Changes at the interface between a 91-residue minibinder and a CdiI immunity protein domain

The target is a CdiI immunity protein domain-containing protein from Gemmataceae, possibly one domain of a longer chain. Immunity proteins of this kind protect bacteria from toxins delivered by contact with neighboring cells. The chemical problem is a mixed surface. Apolar side chains such as Trp11, Phe36 and Val48 lie among acidic ones (Asp21, Asp25, Glu39, Glu44, Glu76), with Arg2 and Lys4 adding positive charge at one edge. A binder has to bury the first kind without leaving the second kind unpaired. Every structure and every outcome described here is computed; nothing has been measured in the laboratory.

Target sequence: MRAKEKYPHLWQFLAGYFHQDFLDDYESPDAAIAAFISEHTPDEIRTVCKELDEVIPLMEQMEDPHKFFSVDLGCEYYTRADGLTEVEWLRHVRKQLGCDQL

The starting binder meets this surface with helices 2, 3 and 5 and a loop just before helix 5. It is the first working design: each mutant is compared with the working design of the moment, and replaces it only where the text says so.

Starting binder sequence: GIPEEVVERLLEEARRSPAEGLEVLARVLRRFDDFSQRQAYRVVKVVMEEVPKDREKARDFVRLIRENLPPMMARAYVRRFERRYGLRVAA

In silico complex, binder last:
């Protein structure tokens, strides 16, 4: 089963808000996260949170999570340029979405 | 993914007019899973730039996106379109 079929809400969030030119639309990665929050219901955000809780441990076990992150989940944000691994950034996303409060 | 030269031909066709842009978009959305995310984005972007030249075609663009993409992805594209081009989609 493809990642976008198994994690469809996380895939939509990442591929939709973190496309090739996302910094033309948003001042920063945090601004793109904030836009997603402002444009979605708590229930929709909760679906992304549930999928993050599955994907983060999966990616922690991968030798090279970059390909899974960029190709399978469709995220064009290159987190390593800002000193973060993909998993570190996804933990930050989880916090910004307020996943523990949902 | 689709061969890159096919993507380039689709992009050239989409730039010719708003009507041709919508026709390209409809074809791409019918085969959306065959495109890489980068390829699909490039096509949507070109069509998004062309259709504002014709208000009816701009409305048709939003309808096609909403009808053929998953809801959160569609919302991302529609909100970007409305912000960037100053358009509001009538209910």
């Amino acid at each position: 089963m493809r990642a976008k079929e198994k994690y469809p809400h996380l895939w939509q969030f990442l591929a939709g808000y973190f496309h090739q030119d996302f910094l033309d639309d948003y001042e920063s990665p945090d601004a793109a996260i904030a836009a997603f929050i402002s444009e979605h219901t708590p229930d929709e955000i909760r679906t992304v949170c549930k999928e993050l809780d599955e994907v983060i441990p999966l990616m922690e076990q991968m030798e090279d999570p970059h390909k899974f992150f960029s190709v399978d989940l469709g995220c064009e944000y290159y987190t390593r340029a800002d000193g973060l691994t993909e998993v570190e950034w996804l933990r930050h996303v989880r916090k910004q979405l307020g996943c523990d409060q949902l | 993914g689709i061969p890159e030269e096919v993507v380039e031909r689709l992009l050239e066709e989409a730039r010719r007019s708003p009507a041709e842009g919508l026709e390209v978009l409809a074809r791409v959305l019918r085969r959306f899973d065959d495109f890489s995310q980068r390829q699909a984005y490039r096509v949507v972007k070109v069509v998004m730039e062309e259709v504002p030249k014709d208000r009816e075609k701009a409305r048709d663009f939003v309808r096609l996106i909403r009808e053929n993409l998953p809801p959160m992805m569609a919302r991302a594209y529609v909100r970007r379109f409305e912000r960037r081009y100053g358009l509001r989609v009538a209910a």

The first mutant carries M72N. Met72, on helix 5 of the binder, lies against the target's His9, Gln12, Phe36, His40, Glu44 and Val48, and its backbone hydrogen-bonds to Gln12. The change is predicted to destabilize the complex severely, and the working design stays as it is. The model no longer places the complex with confidence, so no new contacts can be read. A likely reason is polarity: asparagine is shorter than methionine and poorly suited to an apolar pocket.

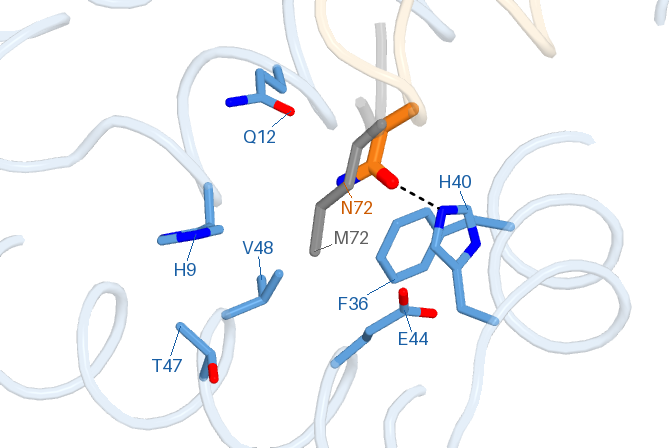
Close-up of M72N, with the old side chain in gray, the new one in orange and the target's His9, Gln12, Phe36, His40, Glu44, Thr47 and Val48 in blue. Here and below, any dashes link polar atoms that lie close in one sampled model; the text goes by what most predictions agree on, which may be fewer bonds.

Next comes M73A, one position along the same helix. Met73 touches the target's Trp11 and Gln12, and its backbone also hydrogen-bonds to Gln12. The modelled interaction gets much weaker, and the change is not kept. Ala73 retains the backbone hydrogen bond and some contact with Gln12 but no longer reaches Trp11. Elsewhere, Met72 loses Val48 and Arg75 loses its hydrogen bond to His40. The small alanine side chain probably leaves the target's indole ring poorly covered.

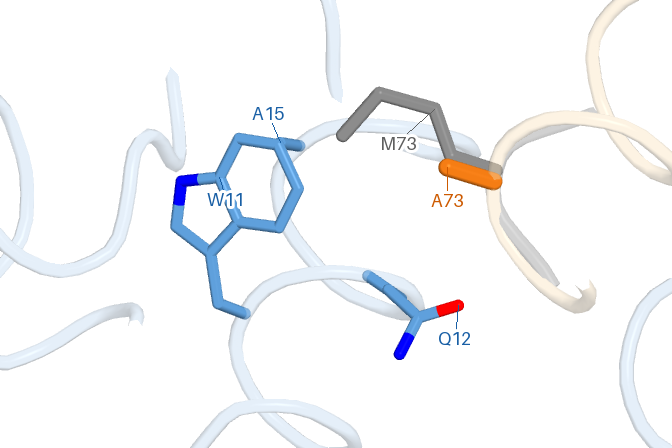
Close-up of M73A, showing the target's Trp11, Gln12 and Ala15.

The R38K mutant alters helix 3 of the binder, where Arg38 lies along the target's Gln20 and Glu76 and forms a salt bridge with Glu76. Affinity is expected to stay about the same, so the working design is unchanged. Lys38 keeps both neighbors and the salt bridge, and its backbone gains a hydrogen bond to Gln20. Since lysine carries the same positive charge, the near-equivalence is unsurprising.

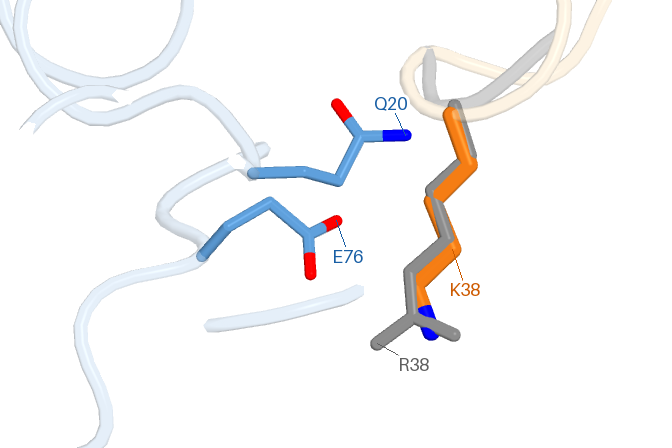
Close-up of R38K, showing the target's Gln20 and Glu76.

P70N affects the loop leading into helix 5. Pro70 rests against the target's Trp11 and Gln12. This change is predicted to impair binding badly, and the working design keeps its proline. Here too the modelled pose is too uncertain for contacts to be assigned. Asparagine replaces a rigid, largely apolar ring with a flexible polar side chain, which may be the cause.

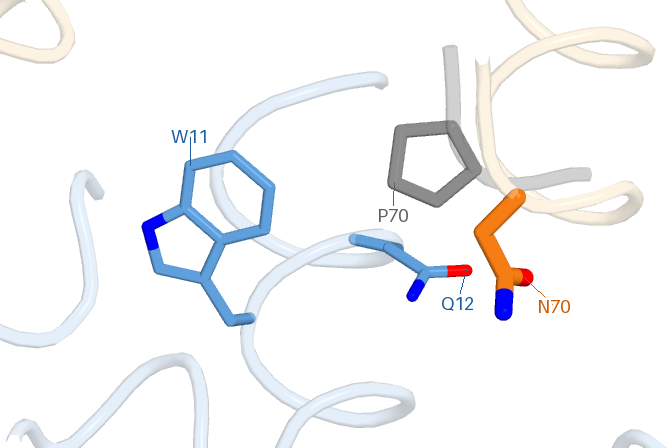
Close-up of P70N, showing the target's Trp11 and Gln12.

The mutant Q37H + R42E + A76F combines three changes. On helix 3, Gln37 lies against the target's Trp11, while Arg42 has only marginal contact with Gln20. On helix 5, Ala76 sits on Gly16 and Tyr17. Together the changes are predicted to weaken binding, and none is carried forward. His37 still meets Trp11, adds Ala15 and hydrogen-bonds to that residue's backbone; Phe76 extends to His19. Glu42 hydrogen-bonds to Gln20 but brings a negative charge near the target's Asp21, a plausible cost. Pro70 also loses Trp11, Met72 loses Val48 and Arg75 loses its packing on Glu39. The three effects cannot be separated.

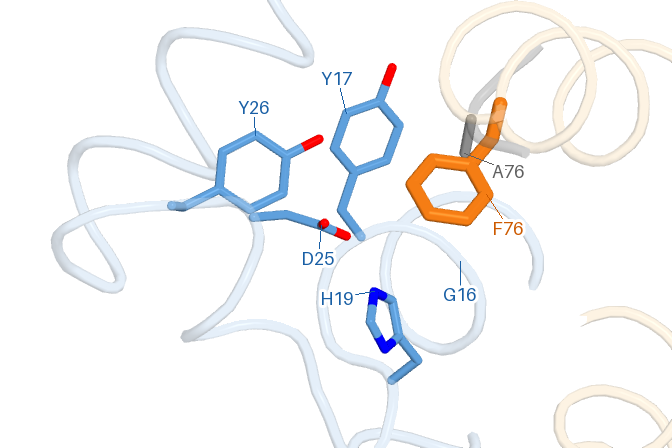
Close-up of A76F, showing the target's Gly16, Tyr17, His19, Asp25 and Tyr26.

M73G + R83K returns to helix 5. Met73 covers the target's Trp11 and Gln12, with its backbone hydrogen bond to Gln12, and Arg83 forms a salt bridge with Glu39. The double mutant is predicted to destabilize the complex strongly, leaving the working design in place. No dependable set of contacts emerges from the model. Glycine has no side chain to offer Trp11, which may matter more than exchanging one positive charge for another, but the pair is not tested separately.

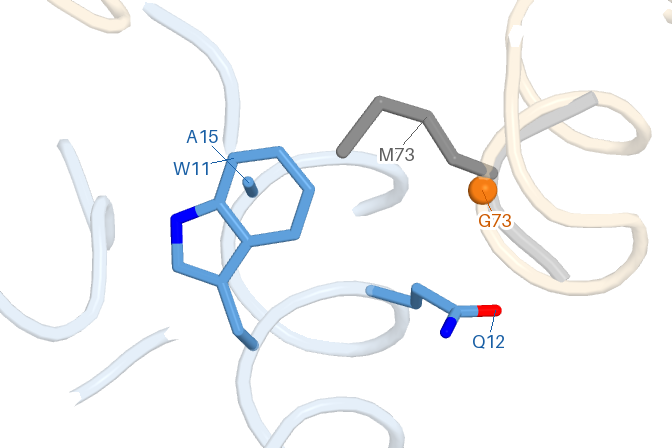
Close-up of M73G, showing the target's Trp11, Gln12 and Ala15.

In R79E, a positive residue on helix 5 becomes negative. Arg79 lies against the target's Glu39. The modelled interaction is nearly unchanged in strength, and the change is not adopted. Glu79 remains beside Glu39, now with like charges close together, and Arg75 loses its hydrogen bond to His40. Both differences look unfavorable, so the contacts do not explain why the predicted cost is so small.

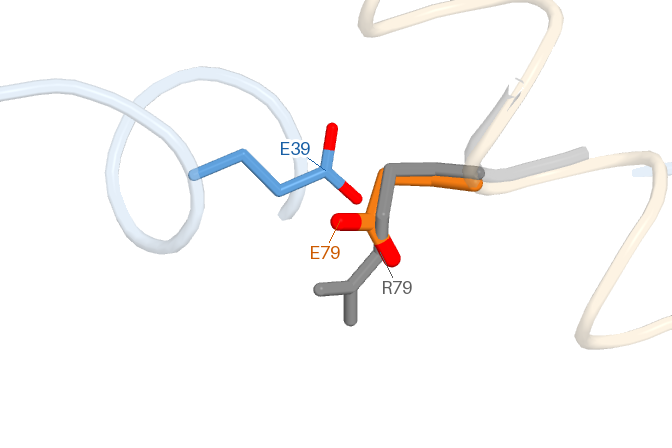
Close-up of R79E, showing the target's Glu39.

M72A tests the central methionine of helix 5 again, this time with a small apolar residue. Met72 spans the target's His9, Gln12, Phe36, His40, Glu44 and Val48. Affinity is expected to fall sharply, and methionine stays. Ala72 keeps its backbone hydrogen bond to Gln12 and touches that residue, but gives up the other five. Met73 gains Ala15 while losing its own backbone hydrogen bond to Gln12, and Arg75 no longer packs on Glu39. Alanine is apolar, so the likely shortfall is size.

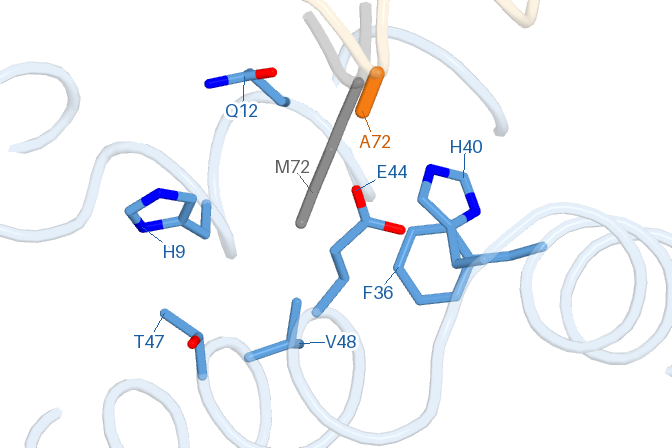
Close-up of M72A, showing the target's His9, Gln12, Phe36, His40, Glu44, Thr47 and Val48.

The mutant M72E + A76G puts a negative charge at position 72 and removes the side chain at position 76, where alanine touches the target's Gly16 and Tyr17. Met72 has the same broad set of partners as before. The pair is predicted to weaken binding greatly and is not carried forward. The model offers no reliable pose. Glutamate would bring its charge toward a region that is partly apolar and already contains Glu44, a probable penalty, though the glycine may contribute as well.

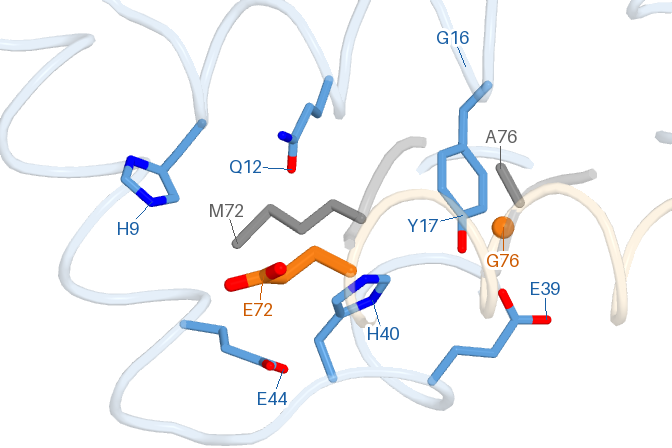
Close-up of M72E and A76G, showing the target's His9, Gln12, Gly16, Tyr17, Glu39, His40 and Glu44.

Q37M + Y41A + M72E spreads its changes over two helices. Gln37 lies on the target's Trp11; Tyr41 hydrogen-bonds to His19 and Asp21 and also packs on Gln20; Met72 occupies its mainly apolar site. The complex is predicted to be far less stable, and the working design stands. Again the pose is not trustworthy enough to describe. The buried charge at position 72 is one likely problem, and the loss of tyrosine's ring and hydroxyl is another possibility; the mutant cannot apportion them.

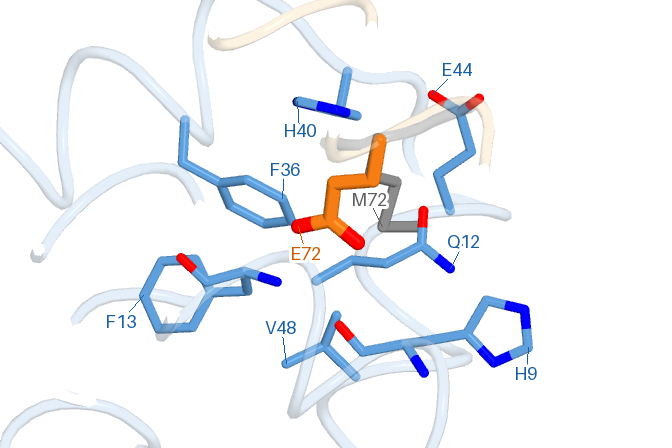
Close-up of M72E laid onto the earlier design's pose, showing the target's His9, Gln12, Phe13, Phe36, His40, Glu44 and Val48.

Q37R + R38M changes two neighbors on helix 3. Gln37 touches the target's Trp11, and Arg38 contacts Gln20 and Glu76 with a salt bridge to the latter. The combination is predicted to impair binding, so both original residues remain. Arg37 now holds the salt bridge to Glu76, packs on Gly74 and hydrogen-bonds to its backbone, while Met38 keeps only Gln20. Met73 gains Ala15, but Phe32 loses Trp11, Asp33 loses its salt bridge with Arg2 and Tyr41 loses Gln20. The positive charge facing Glu76 seems to have been moved rather than added, which may be why the new bridge brings no net gain.

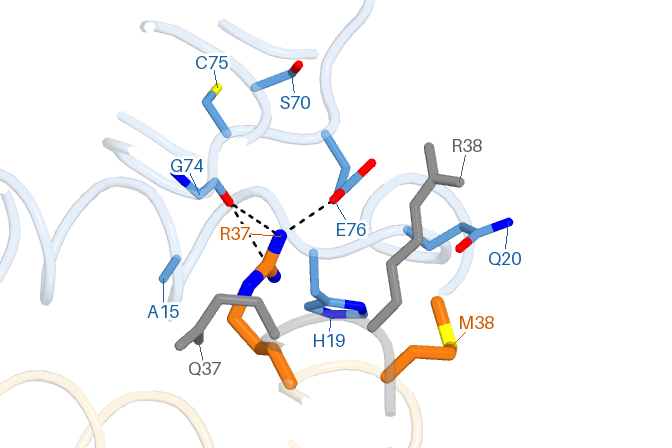
Close-up of Q37R and R38M, showing the target's Ala15, His19, Gln20, Ser70, Gly74, Cys75 and Glu76.

The mutant Y41K + R80F alters two residues facing the target's His19 region. Tyr41 packs on His19, Gln20 and Asp21, with hydrogen bonds to His19 and Asp21. Arg80, on helix 5, forms a salt bridge with Asp25 and hydrogen-bonds to His19 and to the backbone of Gly16. A large loss of affinity is expected, and neither change is kept. Lys41 packs on His19 and makes a salt bridge with Asp25, whereas Phe80 merely lies against Asp25. Met73 gains Ala15 and Arg38 loses its packing on Glu76. An aromatic ring cannot pair with Asp25 as arginine does, but the contacts alone do not account for so large a drop.

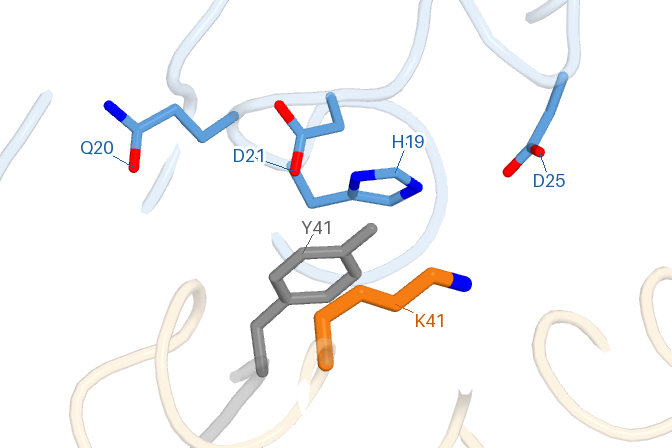
Close-up of Y41K, showing the target's His19, Gln20, Asp21 and Asp25.

D33E + Y41I + R80M revisits both of those positions and adds one on helix 2, where Asp33 forms salt bridges with the target's Arg2 and Lys4. Tyr41 and Arg80 start with the hydrogen bonds and contacts just described. The complex is predicted to be about as stable as before, and the working design does not change. Glu33 preserves both salt bridges, as its matching charge would suggest. Ile41 retains only His19, and Met80 packs on His19 and Asp25 without polar bonds. Gln37 gains packing on Gly74 and a hydrogen bond to its backbone, and Arg83 reaches Tyr26, while Phe32 loses Trp11 and Arg75 its hydrogen bond to His40. These gains may offset the losses.

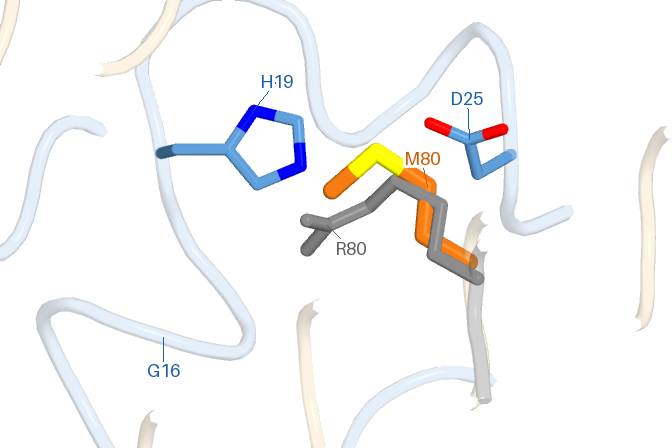
Close-up of R80M, showing the target's Gly16, His19 and Asp25.

D33Q + R83D removes one charge and reverses another. Asp33 pairs with the target's Arg2 and Lys4, and Arg83 with Glu39. Binding is predicted to be essentially unaffected, and the changes are left out of the working design. Gln33 hydrogen-bonds to Lys4, while Asp83 has no lasting contact with the target. Met73 loses its backbone hydrogen bond to Gln12, and Arg80 its bond to His19. The listed contacts would suggest some loss, so they do not explain the result.

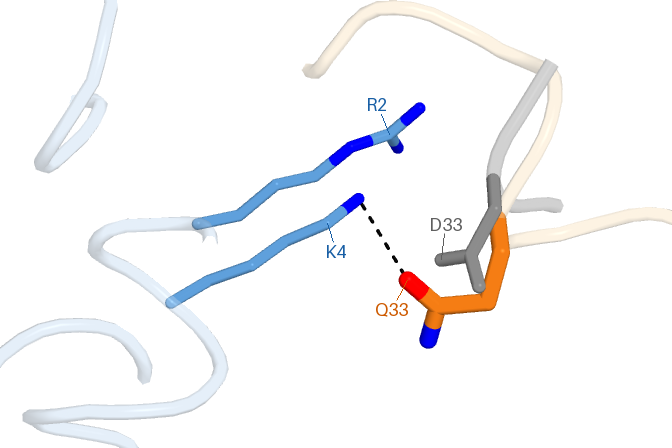
Close-up of D33Q, showing the target's Arg2 and Lys4.

Q37Y tests position 37 by itself, where glutamine touches the target's Trp11. The modelled interaction remains about equally strong, so glutamine stays. Tyr37 moves its contact to Ala15 and hydrogen-bonds to that residue's backbone. Met73 also gains Ala15, while Pro70 loses Trp11 and Arg75 loses its hydrogen bond to His40. The new polar bond and the lost contacts may roughly balance.

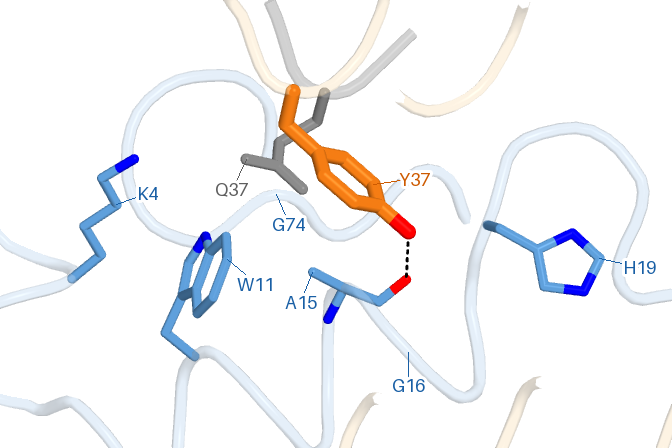
Close-up of Q37Y, showing the target's Lys4, Trp11, Ala15, Gly16, His19 and Gly74.

A76I enlarges the helix 5 alanine that lies against the target's Gly16 and Tyr17. This single change is predicted to strengthen binding, and A76I is carried into the working design. Ile76 keeps the same two partners, and Met73 gains Gly16. Pro70 loses Trp11, Met72 loses Val48 and Arg75 loses its packing on Glu39, so the benefit is not a matter of more contacts everywhere. The likeliest reason is that isoleucine offers more apolar surface to Gly16 and Tyr17.

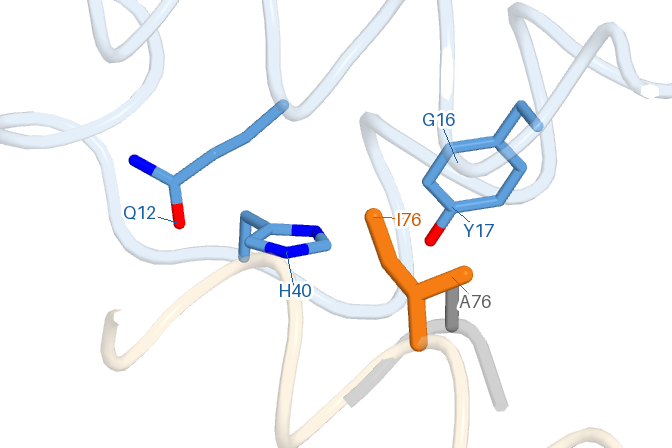
Close-up of A76I, showing the target's Gln12, Gly16, Tyr17 and His40.

V78I + R80Q builds on that design. Val78, on helix 5, has no steady contact with the target. Arg80 now packs on His19, forms a salt bridge with Asp25 and hydrogen-bonds to the backbone of Gly16. The pair is predicted to stabilize the complex, and both changes join the working design. Ile78 still makes no steady contact. Gln80 retains the bond to Gly16's backbone, packs on Asp25 and hydrogen-bonds to Tyr26, at the cost of the salt bridge; Tyr41 also loses its hydrogen bond to Asp21. Glutamine's ability to hydrogen-bond without a charge may suit this spot, but the share due to each change is unknown.

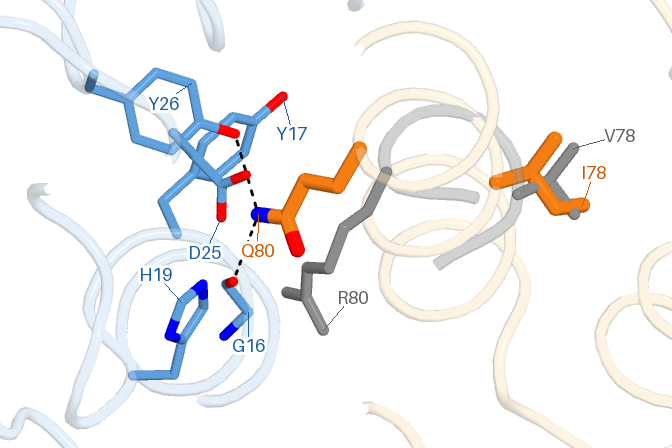
Close-up of R80Q and V78I, showing the target's Gly16, Tyr17, His19, Asp25 and Tyr26.

G21A + Q37N + M73L is made on the updated design. Gly21, on helix 2, does not touch the target. Gln37 packs on Trp11, Ala15 and Gly74, and Met73 covers Trp11, Gln12, Ala15 and Gly16 while its backbone hydrogen-bonds to Gln12. Together the changes are expected to enhance affinity, and all three are kept. Asn37 hydrogen-bonds to Trp11 and to the backbone of Val71 and still packs on Gly74. Leu73 holds Trp11, Gln12 and the backbone bond, though not Ala15 or Gly16. Asp33 gains a backbone hydrogen bond to Arg2 and packing on Lys4. The added hydrogen bonds at position 37 may help, but no single change can claim the gain.

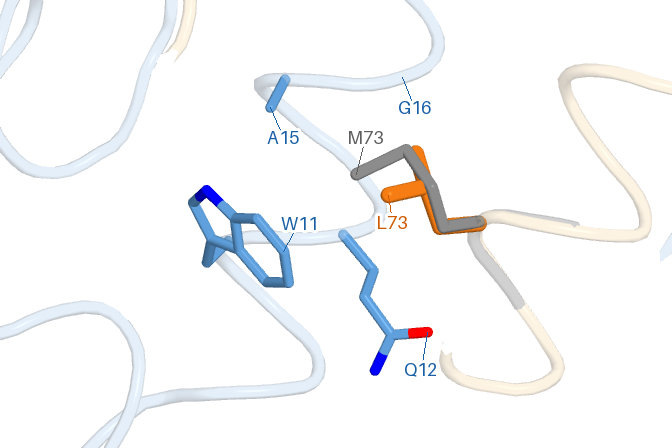
Close-up of M73L, showing the target's Trp11, Gln12, Ala15 and Gly16.

S36E places a negative charge in the loop before helix 3, where Ser36 has no steady contact with the target. The predicted affinity hardly moves, and serine stays. Glu36 also finds no partner on the target. Asn37 gains packing on Trp11 and Asp33 loses its packing on Lys4. A side chain that stays clear of the target would be expected to have little direct effect.

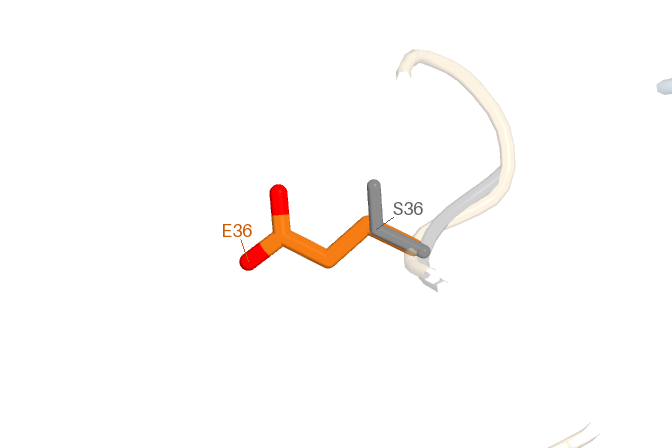
Close-up of S36E, with no target residue close enough to be drawn.

The best design overall is therefore the starting binder with G21A + Q37N + M73L + A76I + V78I + R80Q. It is predicted to bind far more strongly than the starting design, and its interface is modelled with confidence.

Best binder sequence: GIPEEVVERLLEEARRSPAEALEVLARVLRRFDDFSNRQAYRVVKVVMEEVPKDREKARDFVRLIRENLPPMLARIYIRQFERRYGLRVAA

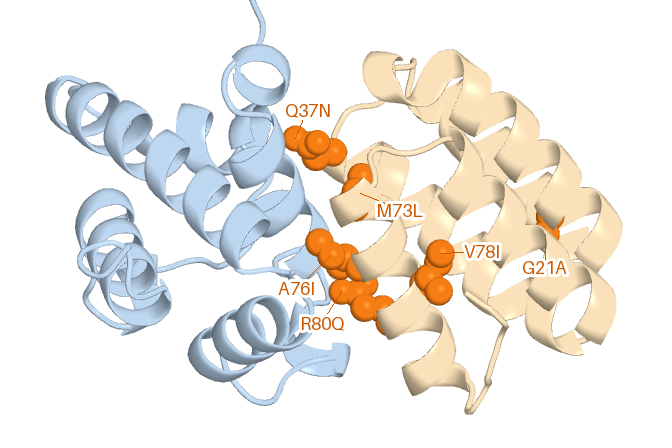
The whole final complex, with the target in pale blue, the binder in pale orange and the side chains that differ from the start as orange spheres.

What this target wants, as far as the predictions go, is first a well-filled apolar center on helix 5. Position 72 favors a long, apolar, flexible side chain: methionine spans His9, Gln12, Phe36, His40 and Glu44, whereas asparagine and alanine each cost a great deal alone, and both mutants with glutamate there fare as badly. Position 73 needs enough apolar bulk to cover Trp11 and Gln12. Methionine and leucine both provide it, alanine does not, and glycine fails in a mutant that also changes Arg83. Position 76 favors isoleucine against Gly16 and Tyr17. Phenylalanine and glycine appear there only in weaker combinations, so their own effects remain uncertain. In the loop, proline at position 70 is favored over asparagine.

Around this center, the predictions favor polar and charged groups matched to their neighbors, with more tolerance. A positive residue at position 38 suits Glu76, and arginine and lysine serve about equally. Asparagine at position 37 and glutamine at position 80 belong to the best design, though each arrived with other changes. Aspartate at position 33 pairs with Lys4, but glutamate or glutamine there is tolerated in combinations. Tyrosine at position 41 packs on His19 and Gln20; its replacements give mixed results, always alongside other changes. Lys45 pairs with Asp21, Arg75 with Glu44, Arg83 with Glu39 and Arg84 with Asp25, and of these only Arg83 has been varied, without a clear verdict.

The main things to avoid are a polar, charged or undersized residue at position 72, and a side chain at position 73 too small to cover Trp11. Negative charge near the target's acidic residues deserves caution rather than a ban, since R79E changes little. A new salt bridge is no guarantee of a gain either, as Q37R + R38M and Y41K + R80F both show.